# Designing an antibody Fv against a phage protein

The target was a phage protein from Alphaproteobacteria.

Target sequence: MKAHEHVILEIARERERQIEGEGWTPEHDDEHVDGELAMAAATYAIHAAKGGAHQPGSRPLIWPWDVAWWKPKDPRRDLIRAAALIVAEIERLDRSKADAR

Starting Fv, numbered sequentially along the heavy (H:) and light (L:) chains: VH: EVQLQESGPSLVKPSQTLSLTCSVTGDSIYFYKQSWIRKFPGNKLEYMGYIMVGGHTNYHPSLKSRISITRDTSKNQYYLQLNSVTTEDTATYYCARIEDFYWGQGTSVTVSS VL: DIVLTQSPATLSVTPGDSVSLSCRASQSVREELHWYQQKSHESPRLLIKYATTRVSGIPSRFSGSGSGTDFTLSINSVETEDFGMYFCQQEIKIVLTFGGGTKLEIK

Structure prediction before any mutation:
């Protein structure tokens, strides 16, 4: 399996973990119509690019939810989470388009 | 350096709408949460709500039925409207970018007939 | 809402005394707890951010400690300029809350 295929599978597992383990179902995600999923993804990506510091105050200030939900790990895992949040937003947009028929 | 400045009336009659403006310099308001906070007589501080990118707002539940926070990013300003005020809304009102600890100087508003 | 309970409500001291101000949260706020000083007719002045980090320009006599639910602001050798109100504030939740304050006054 090529290296990028391994990473894509990790992103898919993280998306499944969000749904199964944290309750981020299609119904839950459909409440985030103001771009929150994309903003949360951007927050994790920026944080990872800055080195993934864990000290209080390291969170980029565009985080859209309770700070309690901000749970960085390390740059690689944070990028996987960011990608999974982008997947969730794309899925939400696809559902919105299908419903608008 | 980010600076915030409140403006608006200092006296409002009961049942009217309180309208305040926050003018921001030194940074764009576009991406960040821009908040309103008030201090009552007796020194109690209350978070009122914020507006951020996409026009997303969050309001304190006790105010949700009568508060509106809006913005004009071209003027780098954001606004508070509080409807149906009573004497219990008498307070000093602050605009703030609270996550970065920037506060305006505050504006005193009295609700009295 | 997360309730922040500050004690004592009033603390009367002589300049030169050392004091501790308490802030207790109704549930864990981790380190997302900040301390402000507010004098009459002024906006809040940040002293300590994230429980323990003293802000640049704040005198070294101010220090913060604690995490979770129990927090302390300490002032070693109070000076006359230190009298006023002190507030804690949590930011773990979107709905921000403030403590009721401690008034530090001259004895």
């Amino acid at each position: 399996m090529k290296a990028h295929e391994h990473v894509i599978l990790e992103i898919a597992r993280e998306r499944e973990r969000q749904i199964e383990g944290e309750g981020w179902t299609p119904e839950h995600d459909d409440e985030h119509v103001d771009g929150e999923l994309a903003m949360a993804a951007a927050t994790y990506a920026i944080h990872a690019a800055k080195g993934g510091a864990h000290q209080p105050g390291s969170r980029p200030l565009i985080w859209p939810w309770d700070v309690a939900w901000w749970k960085p790990k390390d740059p690689r895992r944070d990028l996987i989470r960011a990608a999974a949040l982008i997947v969730a937003e794309i899925e939400r947009l696809d559902r919105s388009k299908a419903d608008a028929r | 350096e980010v600076q915030l400045q409140e403006s608006g009336p200092s006296l409002v009659k009961p049942s009217q709408t309180l309208s305040l403006t926050c003018s921001v310099t030194g940074d764009s308001i576009y991406f960040y949460k821009q908040s309103w906070i008030r201090k009552f007589p007796g020194n109690k501080l209350e978070y009122m709500g914020y507006i951020m990118v996409g026009g997303h707002t969050n309001y304190h539940p006790s105010l949700k039925s009568r508060i509106s926070i809006t913005r004009d990013t071209s003027k780098n300003q954001y606004y508070l409207q509080l409807n149906s005020v009573t004497t219990e809304d008498t307070a000093t009102y602050y605009c703030a970018r609270i996550e970065d600890f920037y506060w305006g100087q505050g504006t005193s508003v009295t609700v009295s007939s | 809402d997360i309730v922040l309970t500050q004690s004592p409500a009033t603390l009367s001291v002589t300049p030169g005394d050392s004091v501790s101000l308490s802030c207790r949260a109704s549930q864990s706020v981790r380190e997302e707890l900040h301390w402000y000083q507010q004098k009459s007719h002024e906006s809040p002045r940040l002293l300590i951010k994230y429980a323990t980090t003293r802000v640049s320009g704040i005198p070294s006599r101010f220090s913060g400690s604690g995490s979770g639910t129990d927090f302390t602001l300490s002032i070693n050798s109070v000076e006359t300029e230190d009298f006023g109100m002190y507030f804690c504030q949590q930011e773990i939740k979107i709905v921000l809350t403030f403590g009721g304050g401690t008034k530090l006054e001259i004895k």

All structures and binding effects described here were predicted by computer, and none was measured.

## The CDR1 and CDR2 loops

Trial 1 paired H:Lys33Ile with L:Arg30Tyr, and predicted affinity decreased sharply. H:Lys33 had hydrogen-bonded to the target backbone at Trp63, and L:Arg30 at Val67. The variant could not be placed reliably on the target, perhaps because isoleucine has no side-chain donor and tyrosine lacks arginine's flexible reach. The starting design remained the parent sequence, the best so far and the basis for the next swaps.

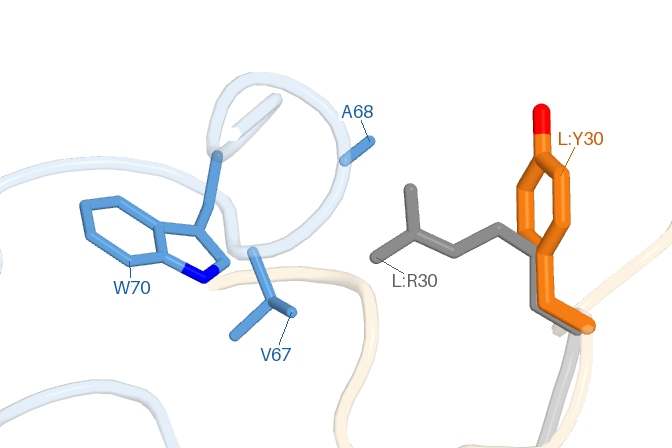
L:Arg30Tyr overlaid on the parent pose near target Val67, Ala68 and Trp70, with the old side chain gray, the new one orange and target residues blue. Here and below, any dashes link polar atoms that lie close in one sampled model; the text counts only contacts that most of the models share.

In trial 2, H:Phe31His and H:His56Asp were together predicted to be very harmful. H:Phe31 had only grazed target Ile62, while H:His56 had rested against target Asp34. No dependable binding mode emerged, but an aspartate beside Asp34 would plausibly be repelled.

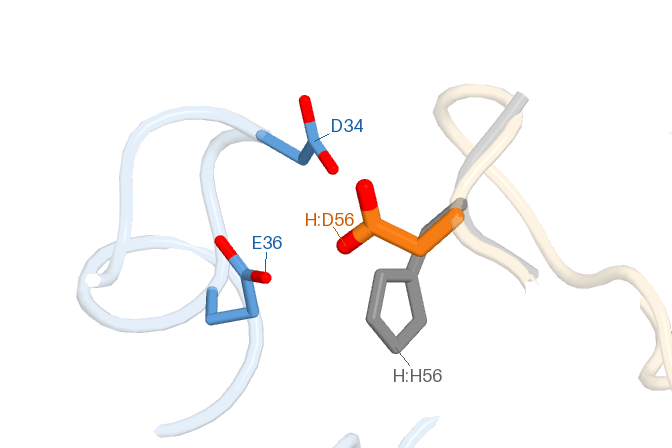
H:His56Asp overlaid on the parent pose beside target Asp34 and Glu36.

Trial 3 combined L:Arg30Leu and L:Tyr50Gly, which were expected to reduce affinity greatly. Leucine cannot reproduce the arginine's hydrogen bond to target Val67, and glycine removed the ring that had lain against target Pro56 and Gly57. Either loss might explain why the Fv's placement became uncertain.

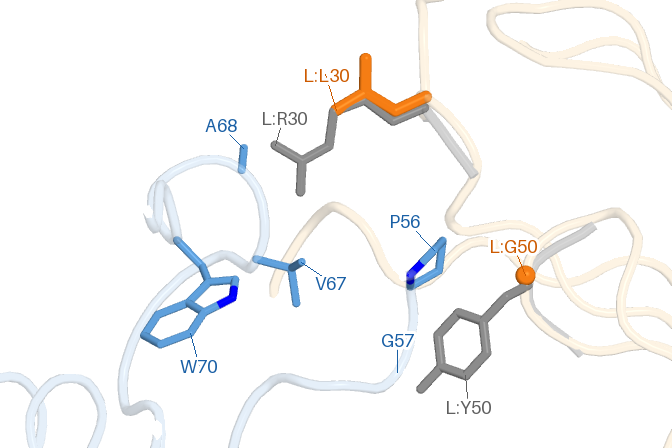
L:Tyr50Gly and L:Arg30Leu overlaid on the parent pose, with target Pro56, Gly57 and Val67.

With H:Tyr50Arg and H:Met52Leu in trial 4, predicted affinity fell steeply. H:Met52 had packed against target Pro64, which H:Tyr50 only brushed. The new contacts could not be trusted, though a branched leucine or an added charge may have fitted poorly around the nonpolar proline.

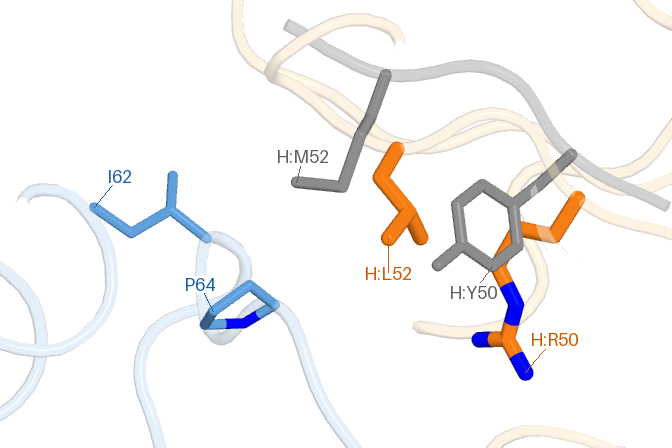
H:Met52Leu and H:Tyr50Arg near target Ile62 and Pro64.

## The light chain and CDR-H3

Trial 5 introduced L:Thr53Gln and L:Ile92Leu, and predicted affinity increased. In CDR-L2, L:Thr53 had made no lasting target contact, whereas the longer glutamine reached the backbone of target Pro56 with a hydrogen bond. In CDR-L3, L:Leu92 preserved the isoleucine's packing and main-chain hydrogen bonds with target Val67 and Ala68. The new bond offered a plausible explanation, although neither swap was tested alone. Both entered the parent sequence.

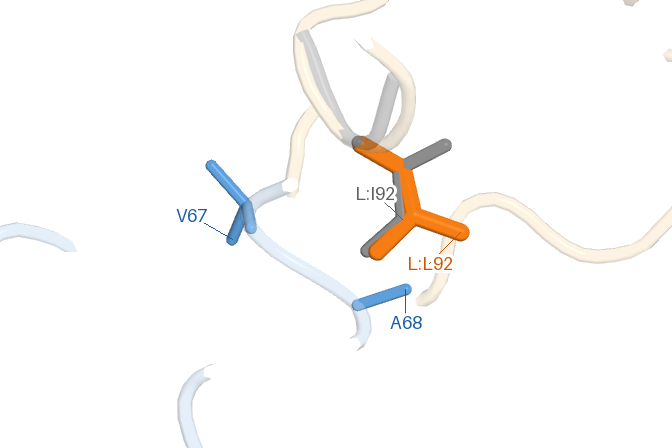
L:Ile92Leu beside target Val67 and Ala68.

In trial 6, H:Glu99Met and L:Glu31Phe were expected to reduce affinity severely. H:Glu99 in CDR-H3 had formed a salt bridge with target Arg59, and L:Glu31 had touched target Pro56. Neutral methionine cannot pair with a charge, which may be part of why no convincing complex was found.

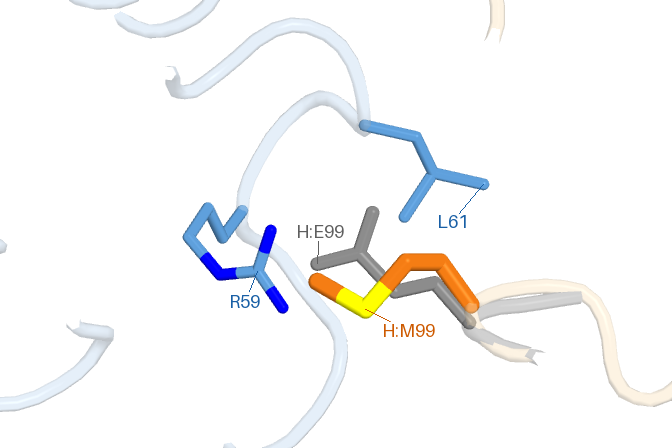
H:Glu99Met overlaid on the parent pose near target Arg59 and Leu61.

Trial 7 brought H:Asp100Trp together with L:Tyr50His, and predicted affinity dropped far below that of the parent sequence. H:Asp100 had sat against target Leu61, and L:Tyr50 against target Pro56 and Gly57. The variant's position was unresolved. Tryptophan may have crowded the leucine, while the smaller, more polar histidine may have covered the proline less well.

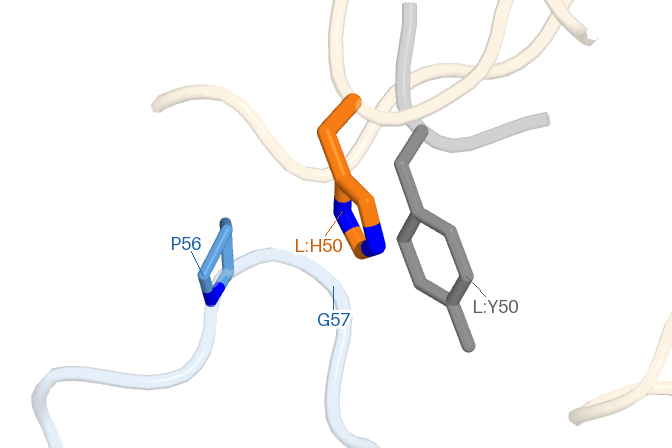
L:Tyr50His beside target Pro56 and Gly57.

The swaps of trial 8, H:Phe31Tyr and L:Leu92Ser, were predicted to be very harmful. The first added a hydroxyl near target Ile62, and the second removed nonpolar bulk from target Val67 and Ala68. Serine could in principle keep the main-chain bonds, so the lack of a reliable complex hinted that side-chain packing mattered too.

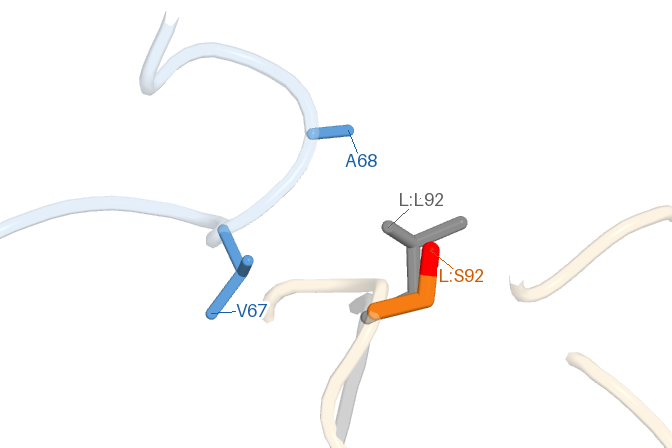
L:Leu92Ser overlaid on the parent pose at target Val67 and Ala68.

Trial 9 tested H:Asp100Glu with L:Tyr50Leu and gave a large decrease in predicted affinity. Glutamate kept the charge but lengthened the side chain next to target Leu61, and leucine offered no flat ring to target Pro56 and Gly57. Shape may have mattered at either site, though the modelled arrangement was too uncertain to tell.

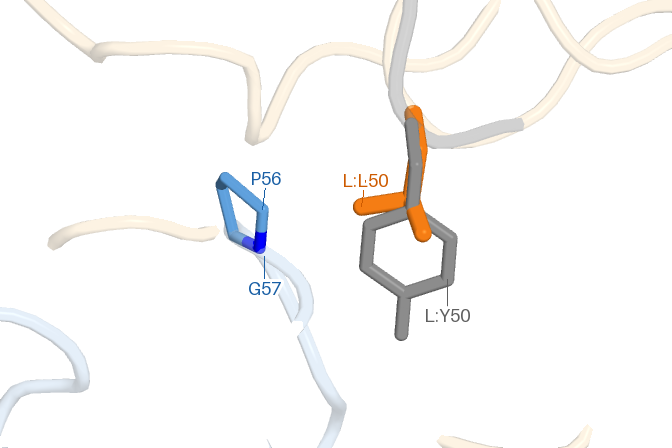
L:Tyr50Leu next to target Pro56 and Gly57.

## CDR-H2 and contacts along the target loop

For trial 10, H:Met52Trp and L:Arg30Ile were expected to reduce affinity strongly. A bulky indole replaced the flexible methionine at target Pro64, and isoleucine removed the donor that had originally reached target Val67. Crowding or lost polar contact could account for the poorly defined complex.

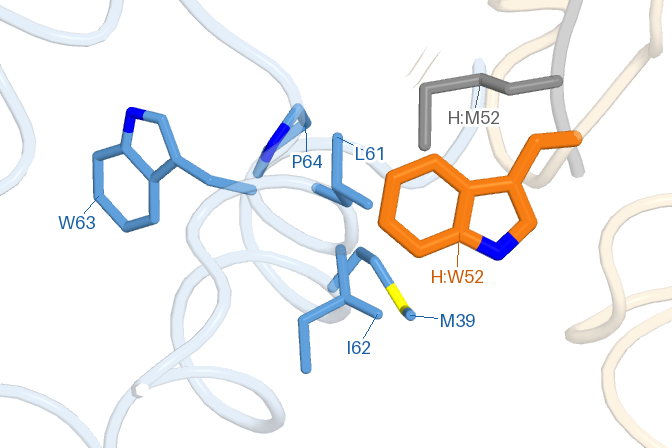
H:Met52Trp among target Met39, Leu61, Ile62, Trp63 and Pro64.

Trial 11 combined H:Val53Phe and L:Ile94Thr, which were expected to enhance affinity. Like valine, H:Phe53 packed against target Met39, and an aromatic face often suits methionine's sulfur. L:Thr94 retained the backbone hydrogen bond to target Asp66 and added a side-chain bond, as a hydroxyl beside a carboxylate can.

Elsewhere, H:His56 gained a hydrogen bond to target Asp34, H:Lys33 switched its backbone partner from target Trp63 to Trp65, and L:Lys93 stopped packing against Asp66. Credit could not be divided between the swaps, and both joined the parent sequence.

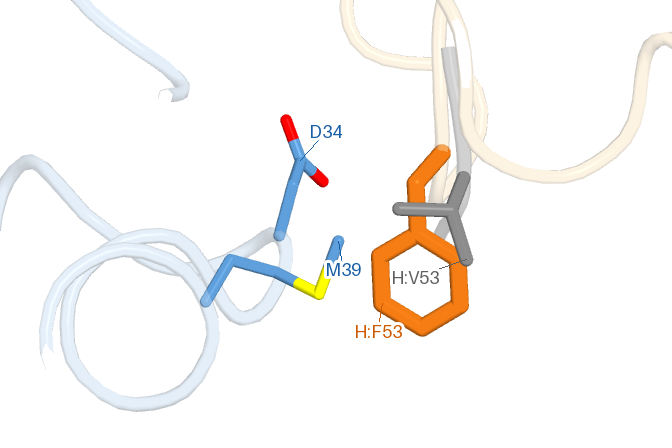
H:Val53Phe near target Asp34 and Met39.

With H:Gly54Glu and L:Tyr50Ser in trial 12, predicted affinity decreased greatly. H:Gly54 had lain just within reach of target Asp34, so glutamate probably brought like charges together. Serine also took away the ring covering target Pro56 and Gly57. The variant had no well-defined orientation on the target.

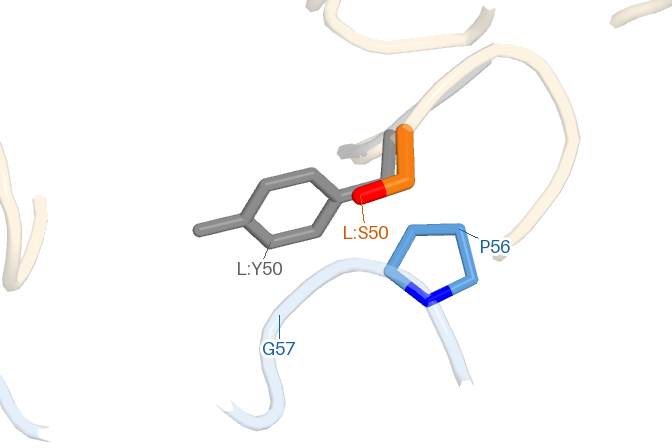
L:Tyr50Ser overlaid on the parent pose beside target Pro56 and Gly57.

Trial 13, H:Lys33Tyr plus L:Glu91Leu, was predicted to be severely harmful. The lysine had bonded to the backbone of target Trp65, and the glutamate had formed a salt bridge with target Arg59. No trustworthy complex remained, suggesting that at least one of these charged residues helped anchor the Fv.

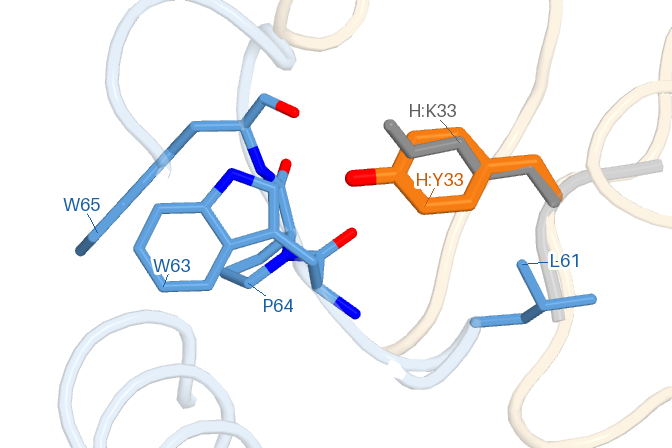
H:Lys33Tyr overlaid on the parent pose near target Leu61, Trp63, Pro64 and Trp65.

In trial 14, H:Tyr50Phe and H:Phe53Ser sharply lowered predicted affinity. The former removed a hydroxyl from a residue at the fringe of target Pro64, and the latter left a small polar group where a ring had met target Met39. Lost packing was a reasonable guess, but the variant's contacts could not be established.

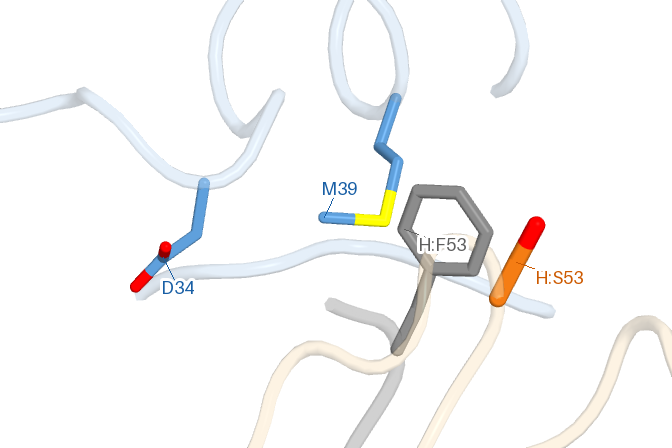
H:Phe53Ser near target Asp34 and Met39.

Trial 15 paired H:Tyr50Phe with H:Gly54Asn and was expected to reduce affinity greatly. H:Asn54 packed against target Asp34 and hydrogen-bonded to its backbone. However, H:His56 lost its packing and hydrogen bond to that aspartate, H:Lys33 lost its bond to target Trp65, and H:Phe50 made no persistent contact. The new interaction apparently did not compensate for those lost.

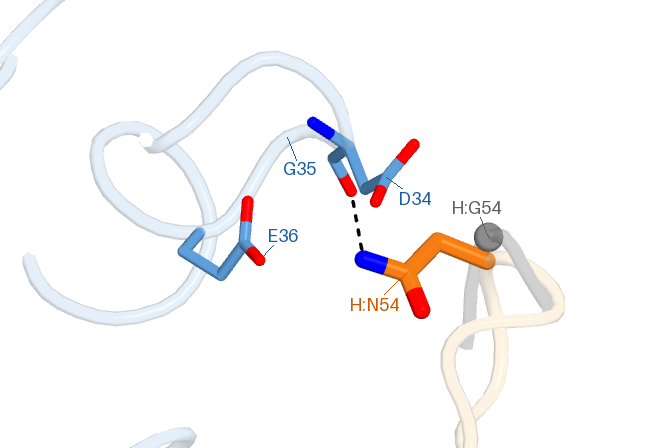
H:Gly54Asn beside target Asp34, Gly35 and Glu36.

H:Phe53Leu and L:Tyr50Phe, in trial 16, produced a large drop in predicted affinity. Leucine still met target Met39, and phenylalanine still covered target Pro56 and Gly57, so the direct contacts did not explain it. A subtle shift of the interface may have contributed: H:Phe31 lost its packing against target Ile62, and the hydrogen bonds from H:Lys33 to target Trp65 and from H:His56 to target Asp34 disappeared.

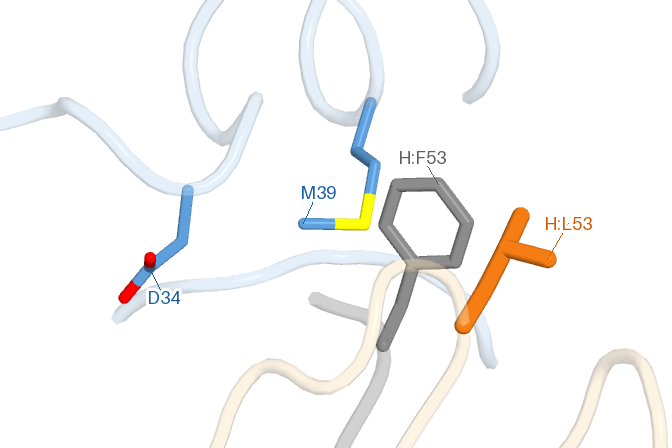
H:Phe53Leu near target Asp34 and Met39.

## CDR-L3 beside target Asp66

Trial 17 introduced L:Lys93Leu and L:Val95Pro, a pair predicted to be helpful. In the parent sequence L:Lys93 had packed against target Ala68, no longer making its original salt bridge to target Asp66. Leucine lay against both residues. Like the valine before it, L:Pro95 had no stable target contact, but it may have stiffened the loop.

Meanwhile, H:Lys33 regained its bond to target Trp63, L:Glu91 gained packing against target Val67, and L:Thr94 against Asp66, while H:Phe31 lost its packing with target Ile62. Both swaps were kept, with their separate contributions unknown.

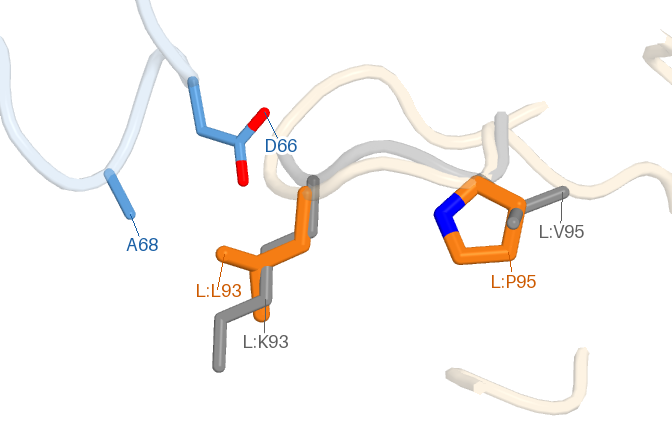
L:Lys93Leu and L:Val95Pro near target Asp66 and Ala68.

## The whole interface

The best design came from trial 17 and carried H:Val53Phe, L:Thr53Gln, L:Ile92Leu, L:Lys93Leu, L:Ile94Thr and L:Val95Pro. Its predicted affinity was far higher than that of the starting Fv, and its interface was modelled with confidence.

Final sequence: VH: EVQLQESGPSLVKPSQTLSLTCSVTGDSIYFYKQSWIRKFPGNKLEYMGYIMFGGHTNYHPSLKSRISITRDTSKNQYYLQLNSVTTEDTATYYCARIEDFYWGQGTSVTVSS VL: DIVLTQSPATLSVTPGDSVSLSCRASQSVREELHWYQQKSHESPRLLIKYATQRVSGIPSRFSGSGSGTDFTLSINSVETEDFGMYFCQQELLTPLTFGGGTKLEIK

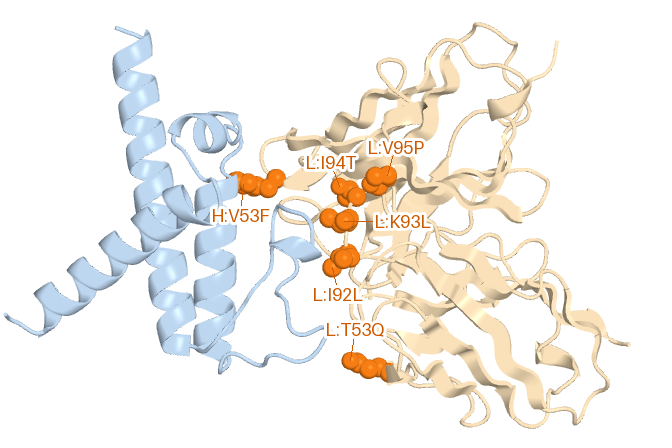
The final complex, with the target pale blue, the binder pale orange and side chains that differ from the start as orange spheres.

Because every trial changed two residues, preferences at single positions remained inferences. Among polar contacts, the predictions favored acidic H:Glu99 and L:Glu91 around target Arg59, and long hydrogen-bond donors for the target's exposed backbone: H:Lys33 for Trp63 and Trp65, and L:Gln53 for Pro56. They also favored donors facing the target's acids, with H:His56 at Asp34 and Glu36, and L:Thr94 at Asp66.

For packing, they favored aromatic H:Phe53 on target Met39, flexible H:Met52 on target Pro64, and L:Tyr50 over target Pro56 and Gly57, with H:Tyr32 and a short H:Asp100 beside target Leu61. Along target Asp66 to Ala68, they favored nonpolar L:Leu92 and L:Leu93 in a loop that included L:Pro95 and kept its main-chain hydrogen bonds.

The predictions argued against placing acids near target Asp34, removing the partners of target Arg59, or shrinking packing residues to serine or glycine. Even conservative swaps deserved caution, since every variant that replaced L:Tyr50 or H:Tyr50, including by phenylalanine, had much lower predicted affinity.